# Mutating a nanobody against a bacterial cold-shock domain

The target was a bacterial protein containing a cold-shock domain, a small β-barrel fold known for binding single-stranded nucleic acids.

Target sequence: MAEREVGTVKWFNNDKGYGFIERDAGGDIFVHYSAIQGSGYRSLEDGQRVEFAVAEGPRGLQAQEVNRIAD

Starting nanobody sequence: QVQLQESGGGLVQPGGSLRLSCAASGFTFSSHDMYWVRQAPEKGLEWVSTILSDDGATYYKDSVKGRFTVSRDNAKNTLYLQMNSLKPEDAAQYYCATHEFEGDSIDFYRGQGTQVTVSS

Folding the sequences together gives this model.
């Protein structure tokens, strides 16, 4: 069971639907728009604080179940 | 099938320069955004740089901004990373990477990597 992490969106390209999150724990992780939770609003902004799970696999790490958080 | 082959790594002194190359095949290179990622021993995978296929916009991790330059040559199906002012912290296995959508999921592809060693 993956633990939830917090991080800050480094950049997110709304036209491409992906970006990278700087993890508070260190390192960077990919985020695709399909991993953003919530109905109808699947974009992120640079500098946005987020909470997410880390998925590990043979293809690398991705953020999943990404939620915006108020800061 | 996506194939990526990195080259150009080596041993360099702090402050030195290297240019990495990535030969791509098995997909339409000119339509794919490309990135460089790296991994040092006992550390997680780090994103380093991205170059977009549409407008060629480039993005960099803050710690490499101003020192690294990503570029692409679509005629040669080759991605490049010019690394200047190298620091011991930059030593890592460097991978070129891309992604593809498969329905609602995303697949990442990367090569076997090329080793960059910075010795003091």
């Amino acid at each position: 069971m993956a633990e939830r992490e917090v991080g800050t969106v480094k950049w997110f390209n709304n036209d491409k639907g992906y970006g990278f999150i700087e993890r508070d724990a260190g390192g960077d992780i990919f985020v695709h728009y399909s991993a953003i939770q919530g109905s109808g609003y699947r974009s992120l902004e640079d500098g946005q604080r987020v909470e997410f799970a880390v998925a590990e696999g043979p293809r690398g790490l991705q953020a999943q179940e990404v939620n915006r958080i108020a800061d | 099938q996506v194939q990526l082959q990195e080259s150009g790594g080596g041993l360099v002194q702090p402050g030195g320069s290297l240019r990495l190359s990535c030969a791509a095949s098995g997909f339409t290179f000119s339509s794919h955004d490309m990135y460089w990622v790296r991994q040092a021993p006992e550390k997680g995978l780090e994103w380093v740089s991205t170059i977009l296929s549409d407008d060629g916009a480039t993005y960099y991790k803050d710690s490499v901004k101003g020192r690294f330059t990503v570029s692409r040559d679509n005629a040669k199906n080759t991605l490049y990373l010019q690394m200047n002012s190298l620091k011991p912290e930059d030593a890592a296995q460097y991978y070129c990477a891309t992604h593809e959508f498969e329905g609602d999921s995303i697949d990442f592809y990367r090569g076997q990597g090329t080793q960059v060693t910075v010795s003091s």

The site lay mostly on the target's β-strands, which displayed the aromatic residues Trp11, Tyr18, Phe20, Phe30 and His32 alongside the polar Asn13, Asp28 and Gln62. Neighbouring loops supplied the positively charged Lys16 and Arg59.

All structures and outcomes here were computed, so each verdict describes a predicted interface that no experiment has checked. Residues are numbered sequentially along each chain, without an antibody numbering scheme. Each trial began from the best design so far, called the template.

## Trial 1: S105L

The CDR3 mutation S105L left the prediction essentially unchanged and was not kept. Neither the starting nanobody nor the variant could be placed reliably on the target, so there were no contacts to compare.

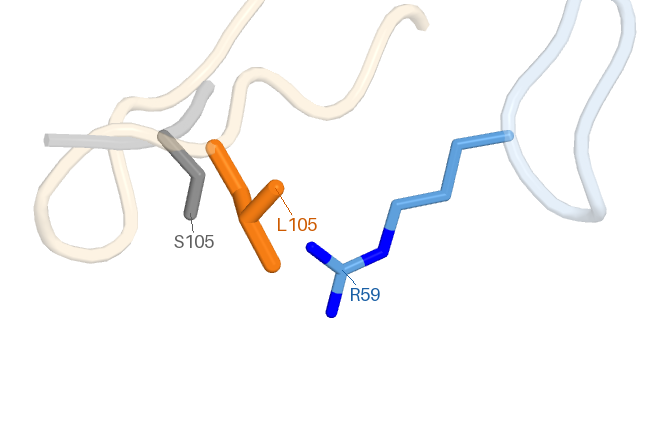
S105L near target Arg59, with the old side chain in gray, the new one in orange and target residues in blue. Here and below, any dashes link polar atoms that lie close in one sampled model; the text goes by what most predictions agree on, which may be fewer bonds.

## Trial 2: D33R, L52K and F101H

Combining D33R in CDR1, L52K in CDR2 and F101H in CDR3 gave a predicted loss. The mutations made the loops more positive, but the binding orientation remained uncertain, and no single change could be blamed.

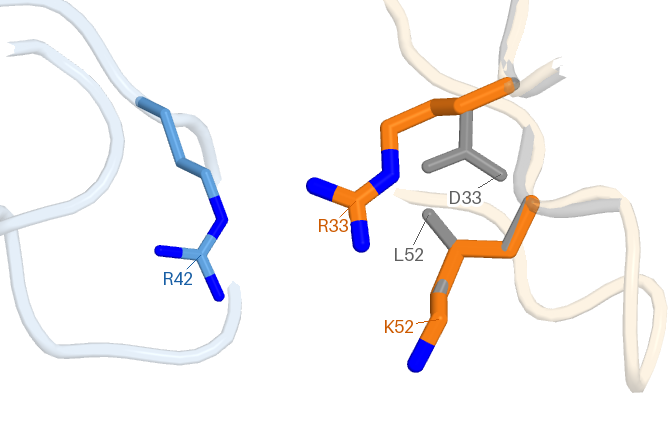
D33R and L52K near target Arg42, with the old binder laid onto the new pose.

## Trial 3: D33S

On its own, D33S also led to a predicted loss. It exchanged a CDR1 carboxylate for a small, neutral hydroxyl group. With neither design docked convincingly, contacts offered no explanation, and the starting sequence remained the template.

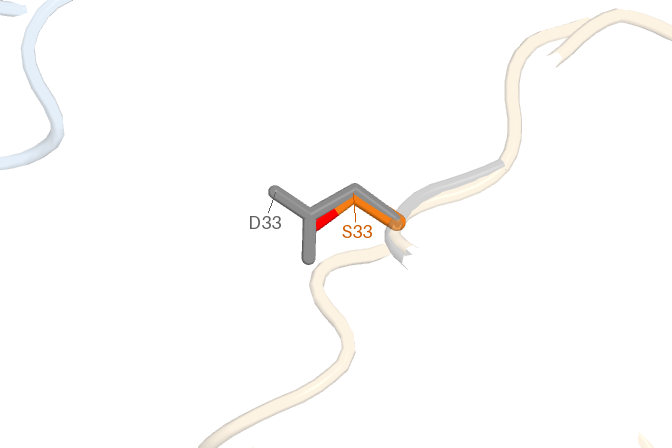
D33S, with the old binder laid onto the new pose and no target residue close enough to draw.

## Trial 4: F101E

A predicted gain followed F101E in CDR3. The nanobody now adopted a well-defined pose in which its Glu101 lay against target His32 and formed a hydrogen bond with it. A carboxylate can accept a hydrogen bond from histidine as a phenyl ring cannot, which may have helped to fix the orientation. This variant became the template.

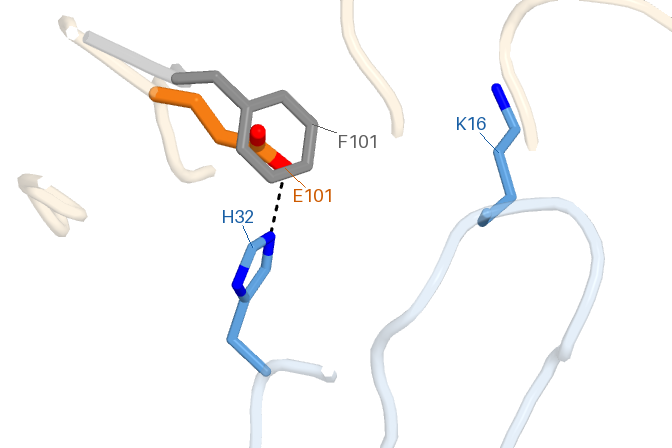
F101E with target Lys16 and His32.

## Trial 5: L52F

L52F in CDR2 brought another predicted gain. Leu52 had rested against target Lys16 alone, whereas Phe52 also reached Trp11 and Asn13. In addition, binder Tyr59 acquired a hydrogen bond to target Asn13. The broader ring probably covered this part of the site more fully, and the mutation was carried forward.

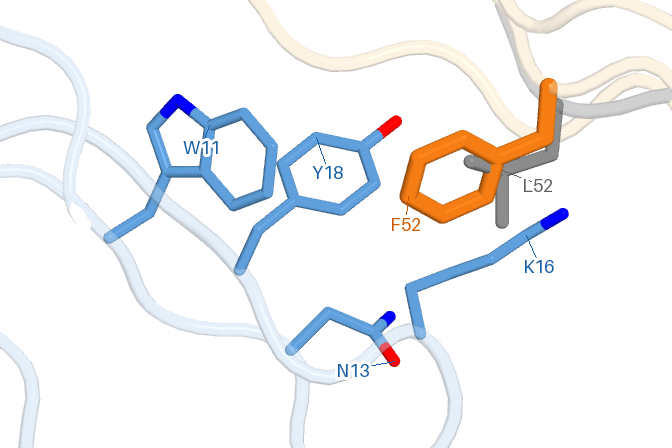
L52F with target Trp11, Asn13, Lys16 and Tyr18.

## Trial 6: I106L

The CDR3 mutation I106L caused a large predicted loss. Ile106 had nestled against target Phe30, His32 and Gln62, but with leucine the complex had no dependable arrangement. The two residues are isomers of similar hydrophobicity, so shape was the likely cause: isoleucine branches at the β-carbon, and leucine one carbon farther out.

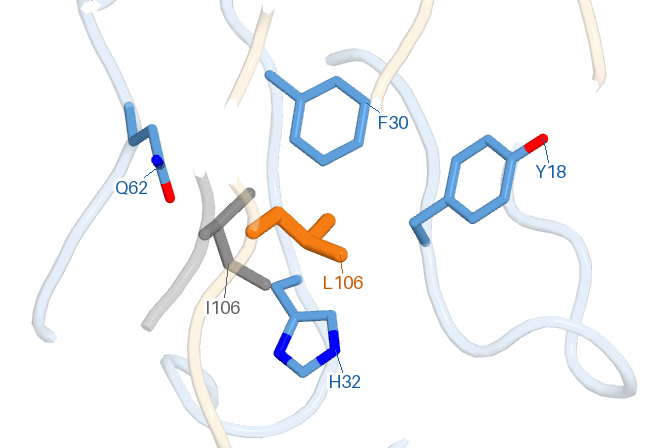
I106L with target Tyr18, Phe30, His32 and Gln62.

## Trial 7: H99L

With H99L, also in CDR3, the predicted loss was again large. His99 had lain against target Tyr18 and Phe30, and the pose became uncertain without it. A flat ring presumably suited these aromatic neighbours better than a branched aliphatic chain.

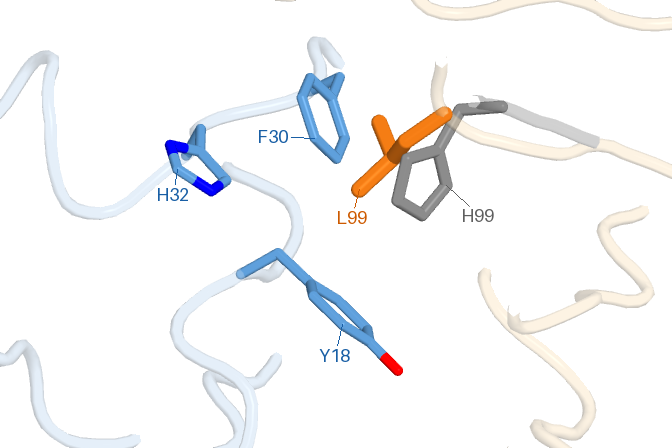
H99L with target Tyr18, Phe30 and His32.

## Trial 8: D54A

D54A in CDR2 produced a predicted loss. Asp54 had formed a salt bridge with target Lys16, which alanine only grazed. Packing also disappeared between binder Asp33, Thr50 and Phe108 and target Lys16, Trp11 and Gln62, respectively. New hydrogen bonds, from binder Tyr35 to target Tyr18 and from the binder's Ile106 backbone to target Gln62, did not compensate, suggesting that the charge pair mattered.

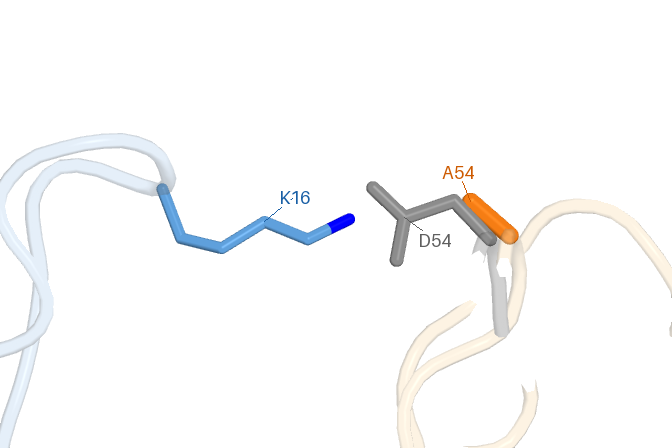
D54A with target Lys16.

## Trial 9: D33Q

A large predicted loss came with D33Q in CDR1. Asp33 had touched both Lys16 and Tyr18 of the target, making a salt bridge with the first and a hydrogen bond with the second. The variant could not be docked with confidence. Glutamine can still form hydrogen bonds, so the missing charge or the extra length was probably responsible.

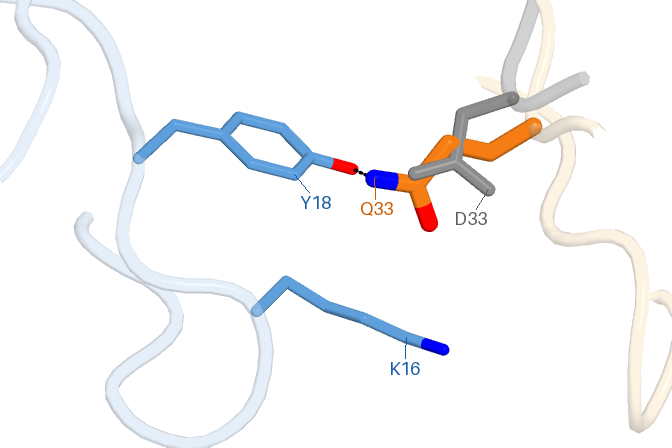
D33Q with target Lys16 and Tyr18.

## Trial 10: D54Q, E101N and F108S

Together, D54Q in CDR2 and E101N and F108S in CDR3 resulted in a large predicted loss. They removed the carboxylates that had engaged target Lys16 and His32, along with a ring that had contacted target Phe30, Arg59 and Gln62. No reliable pose survived, and the share owed to each mutation could not be separated.

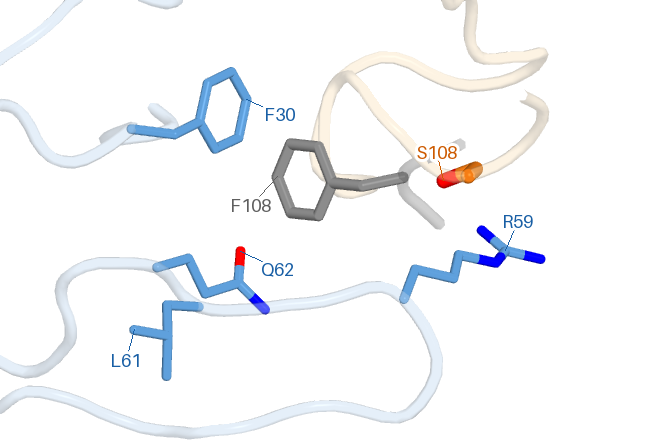
F108S with target Phe30, Arg59, Leu61 and Gln62.

## Trial 11: S53N

S53N in CDR2 made no appreciable difference to the prediction. Ser53 had only brushed target Lys16, while Asn53 formed a hydrogen bond with it. That lysine already paired with binder Asp33 and Asp54, so another polar partner may have added little. The template kept its serine.

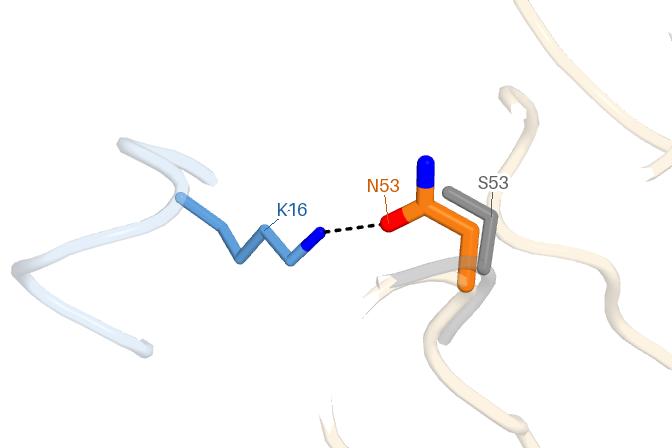
S53N with target Lys16.

## Trial 12: E101P

Introducing E101P into CDR3 gave a large predicted loss. Proline could not reproduce the side-chain hydrogen bond from Glu101 to target His32, and the nanobody no longer settled into a clear orientation. Proline's constrained backbone may also have distorted the loop.

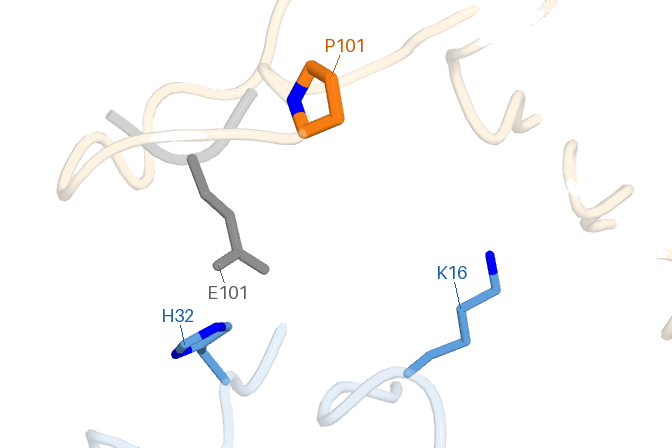
E101P with target Lys16 and His32, the variant laid onto the earlier design's pose.

## Trial 13: T50I, F52Q and E101R

The combination of T50I and F52Q in CDR2 with E101R in CDR3 ended in a predicted loss. Ile50 kept threonine's contact with target Trp11 and added Phe20. Gln52 stayed against target Lys16 and hydrogen-bonded to Asn13, but lacked phenylalanine's contact with Trp11. Arg101 scarcely reached target His32, to which glutamate had been hydrogen-bonded.

Elsewhere, binder Lys61 gained a salt bridge with target Asp28, while binder Tyr59 lost its bond to target Asn13 and binder Phe108 left target Gln62. Disengagement from His32 plausibly contributed to the loss, although this trial did not isolate it.

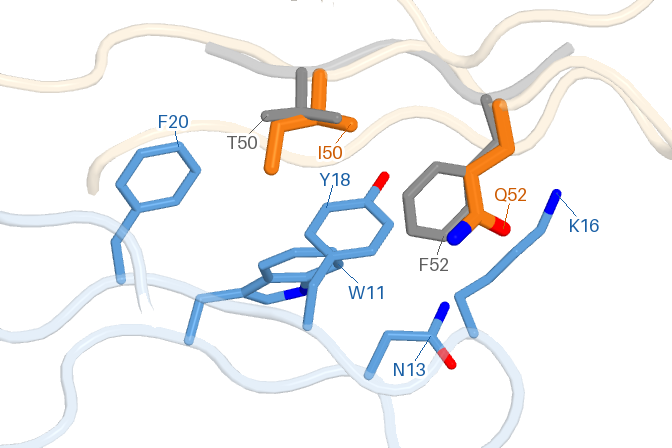
F52Q and T50I with target Trp11, Asn13, Lys16, Tyr18 and Phe20.

## Trial 14: S105L, I106V and D107S

Three adjacent CDR3 mutations, S105L, I106V and D107S, yielded a large predicted gain. Ser105 had made no lasting contact, whereas Leu105 leaned on target Arg59. Ser107 remained against that arginine, with a hydrogen bond replacing aspartate's salt bridge. Val106 kept only the His32 portion of isoleucine's packing on the target, but its backbone hydrogen-bonded to Gln62.

The changes spread beyond these positions. Binder Tyr35 gained a hydrogen bond to target Tyr18, and binder Leu45 and Phe108 gained packing against target Leu61 and Phe20, respectively. Meanwhile, binder Phe52 and Tyr59 lost their packing against target Trp11, and Phe52 also left target Asn13.

The loop may have seated differently, with leucine covering the arginine's aliphatic stem and valine preserving β-branching. S105L had been neutral in trial 1, albeit in a design without a settled pose, so the credit belonged to the group. All three mutations entered the template.

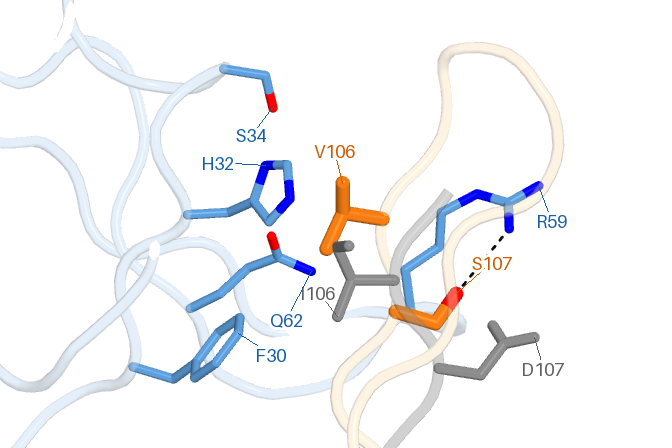
I106V and D107S with target Phe30, His32, Ser34, Arg59 and Gln62.

## Trial 15: F52G

Removing a CDR2 side chain through F52G caused a predicted loss. Phe52 had still pressed against target Lys16, which glycine hardly contacted, and the hydrogen bond between binder Tyr35 and target Tyr18 vanished. The ring thus seemed useful even with fewer partners, though glycine's flexibility could also have played a part.

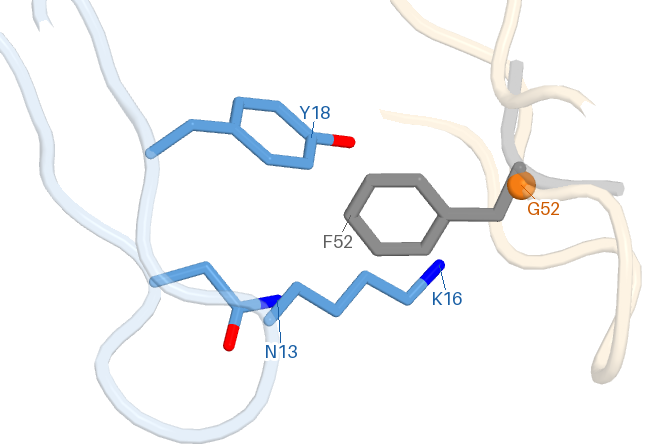
F52G with target Asn13, Lys16 and Tyr18.

## Trial 16: D33Y, V106Y and S107K

For D33Y in CDR1 with V106Y and S107K in CDR3, the result was a large predicted loss. The replaced residues had engaged target Lys16, Tyr18, His32, Gln62 and Arg59, and the variant had no trustworthy pose. A missing salt bridge at binder position 33, crowding at 106 and repulsion between Lys107 and target Arg59 were all possible causes.

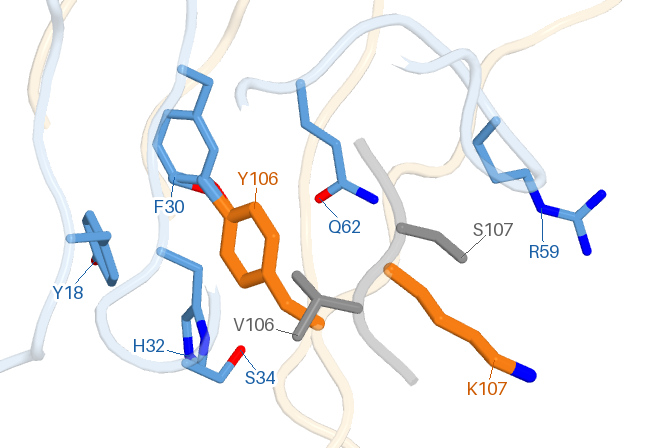
V106Y and S107K with target Tyr18, Phe30, His32, Ser34, Arg59 and Gln62.

## The final design and what the target favored

The best design came from trial 14. It carried L52F, F101E, S105L, I106V and D107S, and showed a large predicted gain over the start, with a confidently modelled interface.

Final sequence: QVQLQESGGGLVQPGGSLRLSCAASGFTFSSHDMYWVRQAPEKGLEWVSTIFSDDGATYYKDSVKGRFTVSRDNAKNTLYLQMNSLKPEDAAQYYCATHEEEGDLVSFYRGQGTQVTVSS

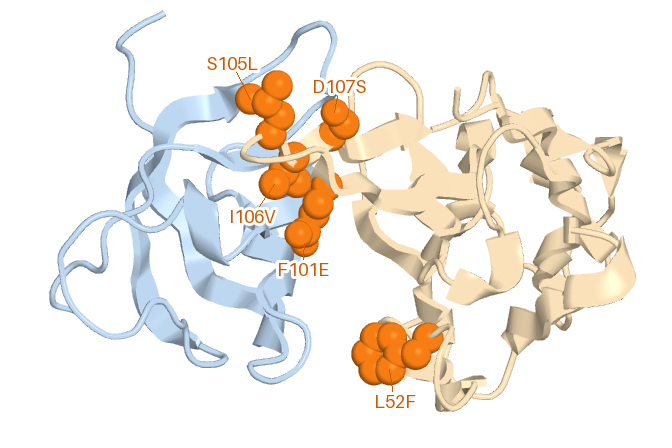
The final complex, with the target in pale blue, the binder in pale orange and side chains that differ from the start as orange spheres.

The predictions favored a binder that met the target's aromatic face with rings of its own. Binder Tyr35, Trp47, His99 and Phe108 together covered target Trp11, Tyr18, Phe20 and Phe30, although only His99 was tested alone. Backbone hydrogen bonds also tied framework Leu45 and Trp47 to target Asp28, and binder Phe108 to target Arg59.

Around this core, the preferred binder residues were acidic: Asp33 and Asp54 for target Lys16, and Glu101 for target His32. Binder position 52 did best with a large aromatic side chain, and position 106 with a compact β-branched one. Leu105 and Ser107, introduced with Val106, gave target Arg59 a nonpolar neighbour and a small hydrogen-bonding partner.

The predictions argued against neutralizing the three acids, stripping the ring from position 52 or 99, placing proline at 101, or putting leucine at 106.